The target was human gamma-glutamylcyclotransferase.

Target sequence: MANSGCKDVTGPDEESFLYFAYGSNLLTERIHLRNPSAAFFCVARLQDFKLDFGNSQGKTSQTWHGGIATIFQSPGDEVWGVVWKMNKSNLNSLDEQEGVKSGMYVVIEVKVATQEGKEITCRSYLMTNYESAPPSPQYKKIICMGAKENGLPLEYQEKLKAIEPNDYTGKVSEEIEDIIKKGETQTL

Starting minibinder sequence: QSAFSPEYAMRIFENMLQQAKDGKVRDPERALQTFQTLMWLMVKDEESRREGEEYLREFIAEIKKQQQ

Predicted complex (target, then binder):
């Protein structure tokens, strides 16, 4: 079910905004856990940025038990992600989920390009102070599943698969464990 | 309220500076890149750029002190 271009001819309007996701919210089932109305808009590229993983303010995520995704400006590099069309009524909830009030992430506006070259402006997030740290196996798995599901470029999918996870062997939430099980049993 | 207002940008820069003053910056090179990234993304007018550059100058000075 990979989508490589825009599916909705209607862009953002007064009732919606665009959100560029590059971490666990690449996966539809994952973003729908807390944002059930999030609608796939397109796959897009953020040029001159690089993906990294880290512990925000030196703290390991209690949800994922490893570094969580962020981005930083890096000329020549690129980050691929999914653009979601979000209801404006969900804007504060999304910021809360991203820990904006506590300073886990800050809100940014980025210009991303579709595979057809159309530039679109999206809300996104990054960490301002973090210690680089590898993601947990479950966090990496969710990211890779989302990248495959939504049709991010194959070369980029291979870069994601090459990320070395940490050695966490415990569990994450039951909901996430179930999502992973579903993905591991599905074949073409 | 607006995530893209000059006031929001200055609050981010002030917080980054305070973290540096508190000795909490974990990766100075990356933090500097991030500060400069946010200046580029969020600062659209000359007055805000001037103010942000003051925060950046102080941030650099604090990071250098932390490196000793």

All structures and binding outcomes described here were computed, and none was measured.

## Design 1

Changing binder Ala3 to Tyr and Tyr8 to Lys left predicted binding about the same. In the binder's opening loop, Ala3 had only grazed target Arg123, whereas tyrosine lay against both Val107 and Arg123. In helix 1, Tyr8 had packed against target Val107 and hydrogen-bonded to its backbone, but lysine found no lasting partner. The gain may have offset the loss, or neither may have mattered much. The starting sequence remained the parent.

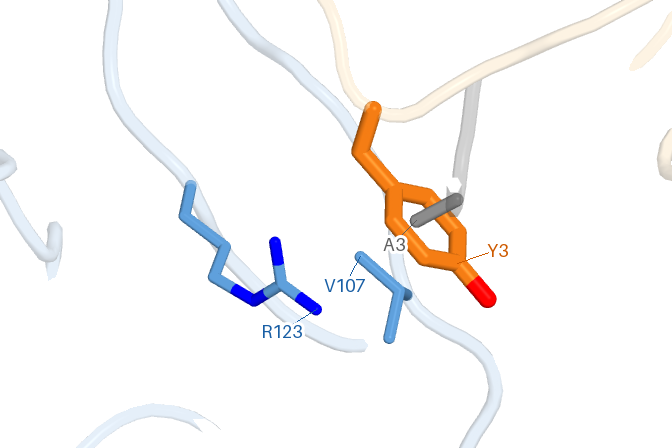
Binder Ala3 to Tyr beside target Val107 and Arg123, with the old side chain gray, the new one orange and target residues blue. Here and below, any dashes link polar atoms that lie close in one sampled model; the text counts only contacts that most of the models share.

## Design 2

With Ala3 to Asp and Asp27 to Leu, the binder was predicted to bind far more weakly. Both loop positions lost their faint contacts, the first with target Arg123 and the second with Tyr130 and Ser132. The binder shifted, and its Phe4 left target Ile108 and Glu109 for Val100. The small local losses did not readily explain so large a decline, and neither substitution was kept.

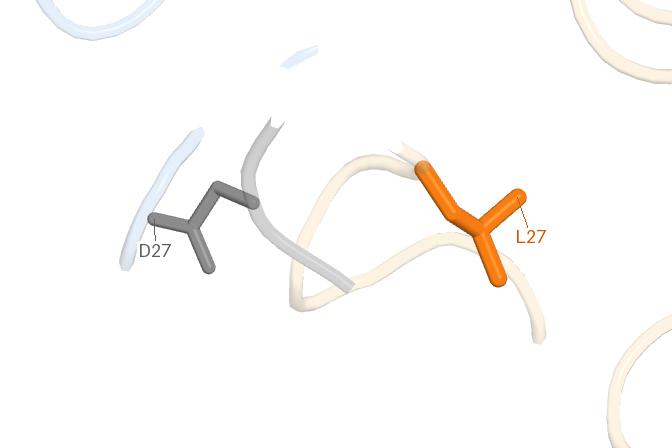
Binder Asp27 to Leu, with the parent laid onto the new pose and no target residue near enough to draw.

## Design 3

Predicted binding was weaker after binder Tyr8 to Ile and Thr37 to Gln, so the parent stood. Isoleucine gave up the contacts with target Val107. In helix 2, glutamine stayed against target Phe49 and Gln73 and added a hydrogen bond to the Gln73 backbone, but binder Gln33 and Leu38 parted from target Phe72 and Leu126. The longer side chain may have unsettled its neighbours, although its effect was not isolated.

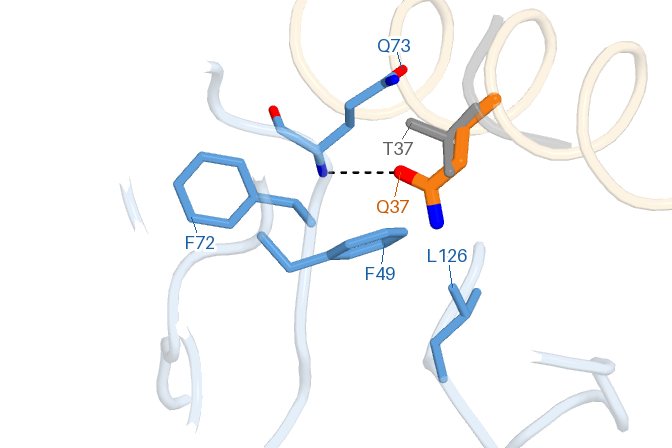
Binder Thr37 to Gln among target Phe49, Phe72, Gln73 and Leu126.

## Design 4

Two substitutions in binder helix 1, Tyr8 to Met and Ile12 to Thr, made little difference to predicted binding. Methionine lost the hold on target Val107, and the smaller, more polar threonine only brushed target Val106, where isoleucine had packed. Binder Leu38 now reached Val106, which may have compensated. Neither change was carried forward.

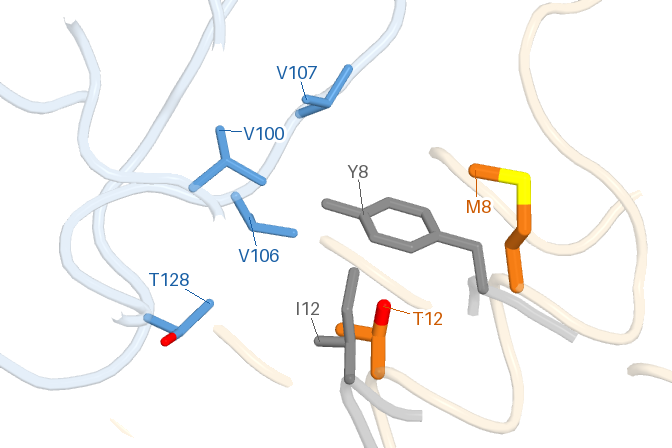
Binder Tyr8 to Met and Ile12 to Thr, with target Val100, Val106, Val107 and Thr128.

## Design 5

The binder carrying Arg30 to Phe and Thr34 to Phe, both in helix 2, was predicted to bind much more weakly and was set aside. Arg30 had formed a salt bridge with target Asp52 and a hydrogen bond with Tyr130 while lying against Phe72 and Tyr130. Phenylalanine preserved only the packing. At position 34, the new ring extended the contact from target Thr128 to Phe72, Leu126 and Tyr130. Added nonpolar contact apparently could not replace the polar pairing, though crowding by the two rings may also have contributed.

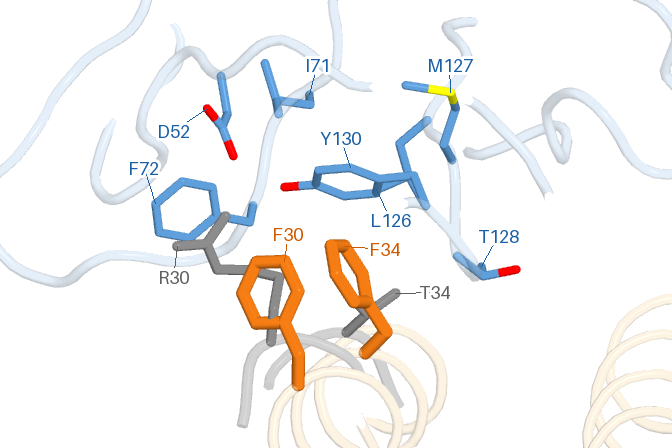
Binder Arg30 to Phe and Thr34 to Phe, with target residues including Asp52, Phe72, Leu126, Thr128 and Tyr130.

## Design 6

Binder Tyr8 to Met together with Thr37 to His left predicted binding essentially unchanged, and the parent was retained. Methionine only skimmed target Val107, without the backbone hydrogen bond. Histidine rested on target Phe49 and Gln73 as threonine had, suggesting that this site could accept a ring but gained little from one.

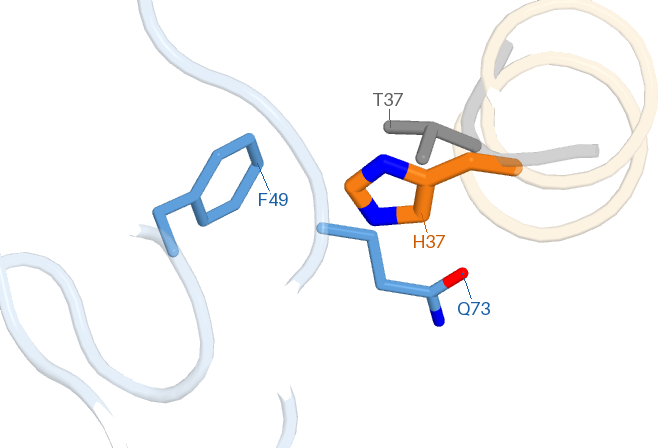
Binder Thr37 to His beside target Phe49 and Gln73.

## Design 7

The single substitution of binder Leu38 to Tyr made predicted binding stronger. From helix 2, leucine had reached only target Leu126, whereas tyrosine spanned Val106, Ile108 and Leu126. Its broad ring probably covered this aliphatic patch more fully. Binder Thr34 also gained a hydrogen bond to the target Thr128 backbone, while binder Tyr8 and Arg26 lost theirs to target Val107 and Asn129. This design became the parent.

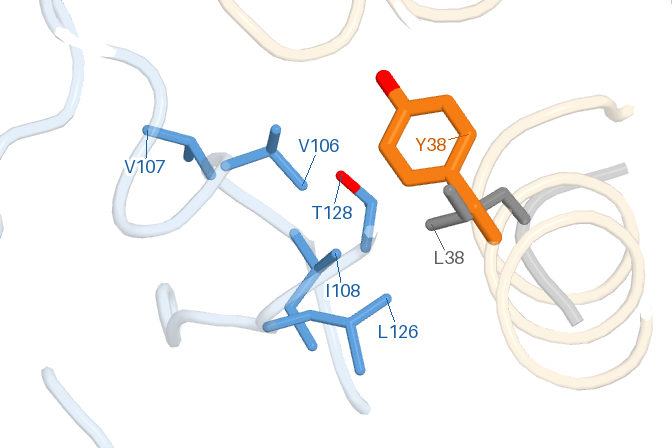
Binder Leu38 to Tyr, with target Val106, Val107, Ile108, Leu126 and Thr128.

## Design 8

Returning binder Tyr38 to Leu while changing Tyr55 to Leu weakened predicted binding. Position 38 withdrew from target Val106 and Ile108 and kept only Leu126. Position 55, in helix 3, made no lasting contact with the target in either form. Loss of the ring at 38 was therefore the likelier cause, and the parent kept both tyrosines.

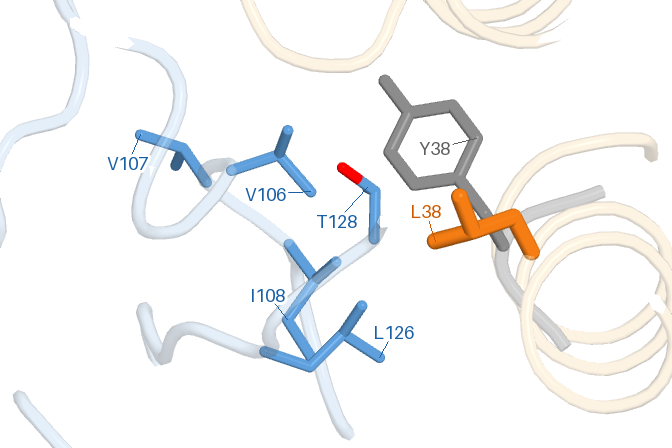
Binder Tyr38 to Leu, with target Val106, Val107, Ile108, Leu126 and Thr128.

## Design 9

After Tyr8 to Val alone, the binder was predicted to bind about as tightly as the parent. In this background Tyr8 had only glancing contact with target Val100 and Val107, and valine had none that persisted. Position 8 thus appeared to contribute little. The substitution was not adopted.

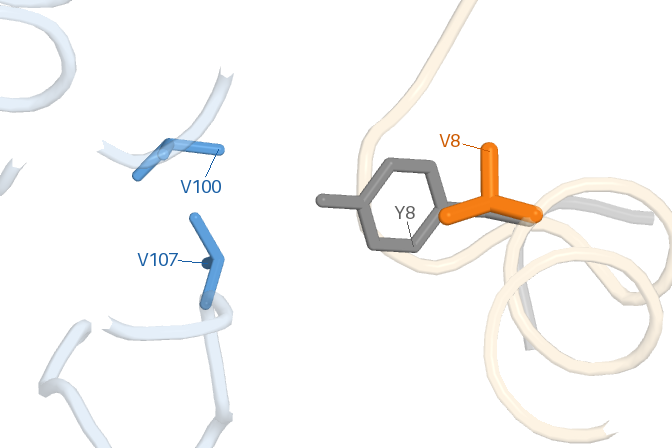
Binder Tyr8 to Val near target Val100 and Val107.

## Design 10

Predicted binding was stronger with binder Gln19 to Glu and Trp40 to Tyr, and both passed into the new parent. In helix 1, glutamine had hovered at the edge of target Gln57 and Asn129, whereas glutamate settled against Asn129. In helix 2, tyrosine kept tryptophan's partners, target Phe49 and Gln73, and neighbouring binder Leu41 gained target Val110. The smaller ring may have let the helix seat better, but this design alone could not apportion the gain.

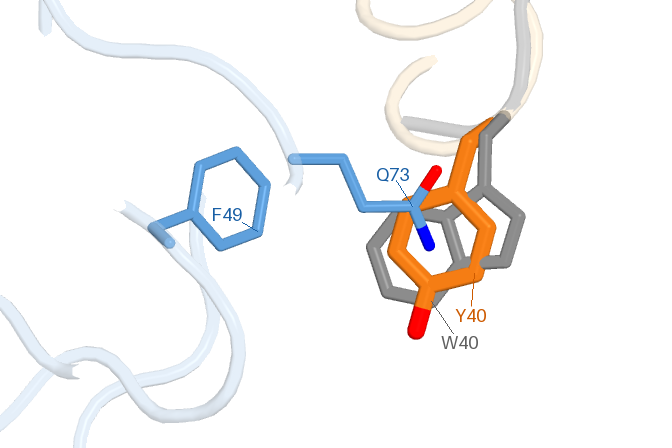
Binder Trp40 to Tyr beside target Phe49 and Gln73.

## Design 11

Reverting binder Tyr40 to Trp, with Glu19 left in place, gave weaker predicted binding. Tryptophan made only marginal contact with target Phe49 and Gln73, where tyrosine had packed, and binder Thr34 and Thr37 lost packing against target Thr128 and Phe72. This comparison isolated a benefit of tyrosine, plausibly because the bulkier indole fitted the surface less well. Tyr40 stayed.

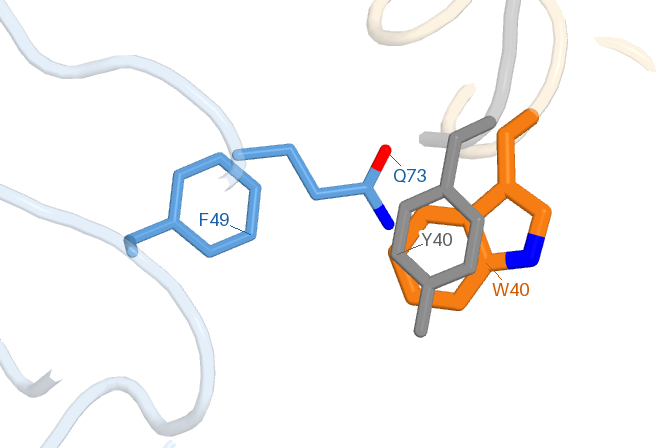
Binder Tyr40 to Trp beside target Phe49 and Gln73.

## Design 12

With Asp27 to Ala and Ala31 to Met, the binder was predicted to bind slightly more tightly. The loop aspartate had just reached target Tyr130, whereas alanine lay against Glu131, perhaps helped by the removal of a like charge. In helix 2, methionine exchanged alanine's faint contact with target Thr128 for packing against Asn129. Binder Glu19 and Arg30 also gained hydrogen bonds to target Asn129 and Tyr130, respectively. This design became the parent.

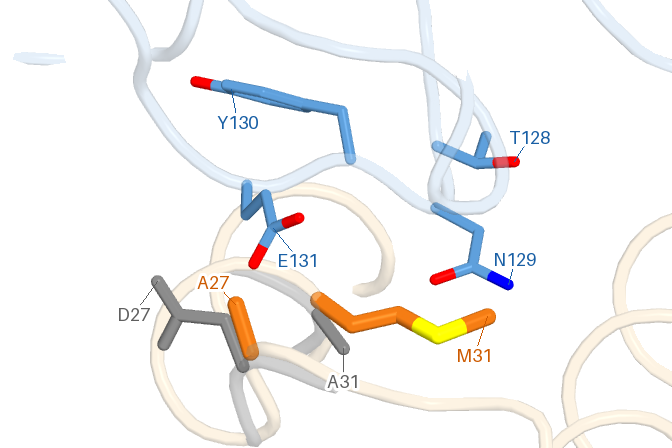
Binder Asp27 to Ala and Ala31 to Met, with target Thr128, Asn129, Tyr130 and Glu131.

## Design 13

Reverting binder Glu19 to Gln and Met31 to Ala had no clear effect on predicted binding. Glutamine still touched target Asn129 but lacked the hydrogen bond, and alanine no longer reached that residue. These side-chain contacts with Asn129 therefore seemed dispensable, although a new salt bridge between binder Arg26 and target Glu131 may have masked a cost. The parent was unchanged.

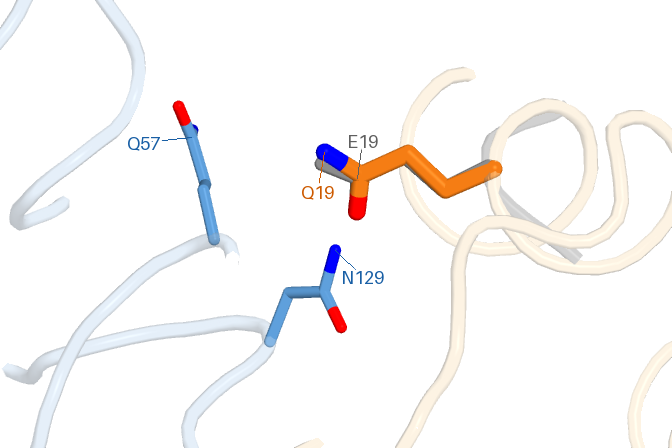
Binder Glu19 to Gln near target Gln57 and Asn129.

## Design 14

Predicted binding held steady on changing binder Tyr38 to Phe. Phenylalanine covered the same target residues, Val106, Ile108 and Leu126. Because the two side chains differ only by a hydroxyl group, the result suggested that the ring supplied the benefit at this position. The parent kept tyrosine.

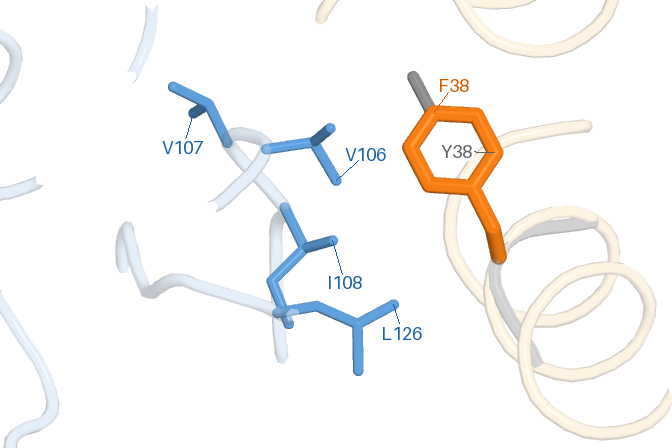
Binder Tyr38 to Phe, with target Val106, Val107, Ile108 and Leu126.

## Design 15

Combining binder Arg30 to Val with Tyr38 to Trp produced weaker predicted binding. Valine still touched target Tyr130 but lost the hydrogen bond to it, the salt bridge with Asp52 and the contact with Phe72. Tryptophan kept target Val106 and hydrogen-bonded to the Val107 backbone, but left Ile108 and Leu126. Either set of losses could have explained the decline, and both substitutions were dropped.

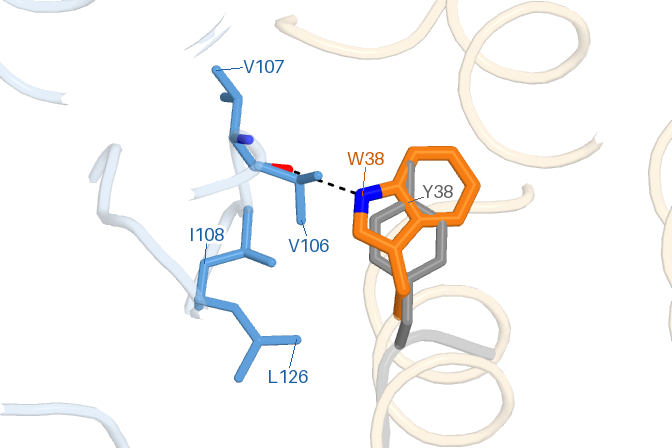
Binder Tyr38 to Trp, with target Val106, Val107, Ile108 and Leu126.

## Design 16

Binder Met31 to Ala and Arg49 to Tyr left predicted binding level with that of the parent, which was retained. Alanine lost the packing against target Asn129 and only grazed Thr128. Binder position 49, in helix 3, had no stable target partner before or after. As in design 13, the methionine appeared to add little.

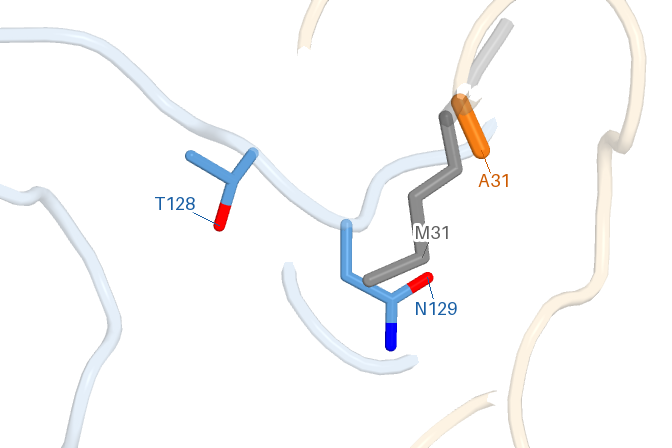
Binder Met31 to Ala near target Thr128 and Asn129.

## Design 17

The binder with Arg26 to Tyr and Arg30 to Trp was predicted to bind more weakly. In the loop, Arg26 had lain against target Gly58 and Glu131, whereas tyrosine contacted Gln57, Gly58 and Asn129, with hydrogen bonds to Gln57 and Asn129. Tryptophan at 30 kept only target Phe72, losing Asp52 and Tyr130. As in designs 5 and 15, the lost polar contacts of Arg30 were a plausible cause. Neither substitution was kept.

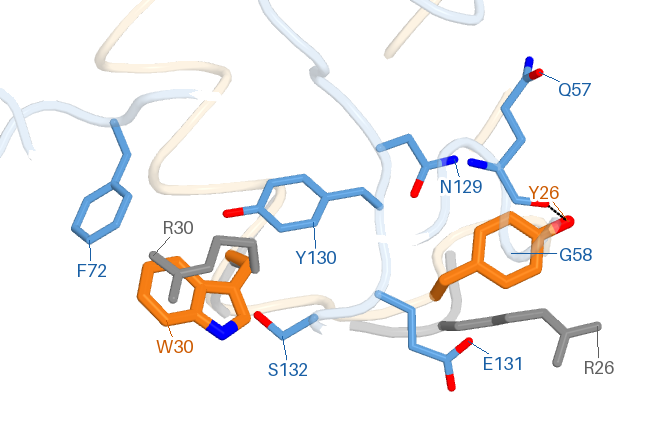
Binder Arg26 to Tyr and Arg30 to Trp, with target residues including Gln57, Gly58, Phe72, Asn129 and Tyr130.

## Design 18

Changing binder Tyr38 to Ile weakened predicted binding, and the substitution was discarded. Where tyrosine had spanned target Val106, Ile108 and Leu126, isoleucine merely skimmed Val106, Leu126 and Thr128. Hydrophobicity alone seemed insufficient, since this shorter, branched side chain, like leucine, lacked the ring's reach.

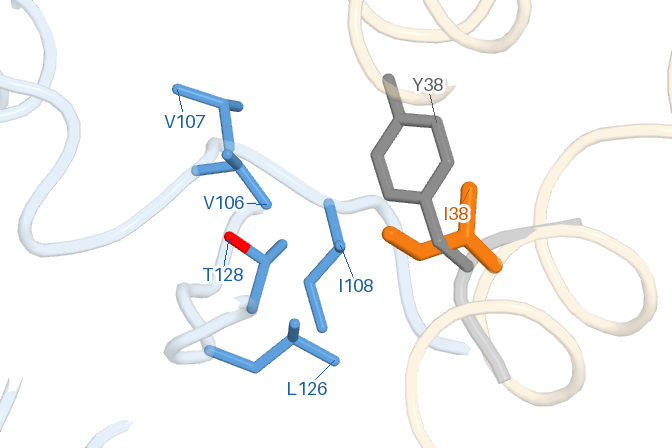
Binder Tyr38 to Ile, with target Val106, Val107, Ile108, Leu126 and Thr128.

## What the predictions favored

Design 12 was the best overall and was predicted to bind far more tightly than the starting binder. It carried Gln19 to Glu, Asp27 to Ala, Ala31 to Met, Leu38 to Tyr and Trp40 to Tyr.

Final sequence: QSAFSPEYAMRIFENMLQEAKDGKVRAPERMLQTFQTYMYLMVKDEESRREGEEYLREFIAEIKKQQQ

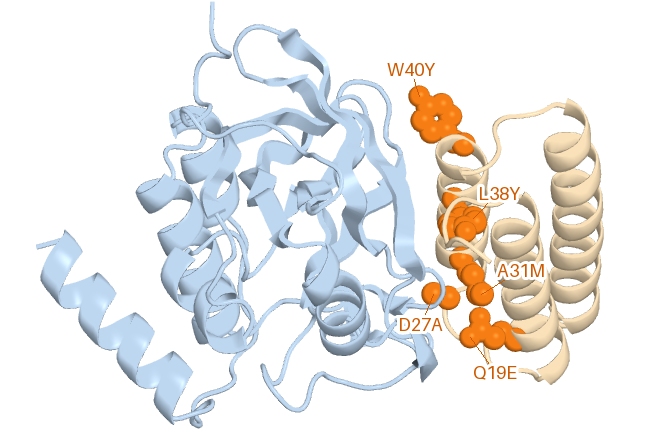
The final complex, with the target pale blue, the binder pale orange and the side chains that differ from the start as orange spheres.

The predictions favored an interface carried by binder helix 2, with single aromatic rings at two positions. At 38, tyrosine or phenylalanine covered target Val106, Ile108 and Leu126. At 40, tyrosine suited target Phe49 and Gln73 better than tryptophan did. Arginine was favored at 30, where it paired with target Asp52 and Tyr130; every design lacking it had weaker predicted binding, although each also carried a second substitution.

Around these positions, binder Thr34 and Thr37 hydrogen-bonded to the target backbone, and binder Phe4, Ile12 and Leu41 supplied nonpolar packing, though none was tested alone. Binder positions 8, 19 and 31 appeared more tolerant. The predictions argued against leucine or isoleucine at 38, tryptophan at 40 and, less certainly, tryptophan at 38, hydrophobic replacements for Arg30 and the pairing of Asp3 with Leu27.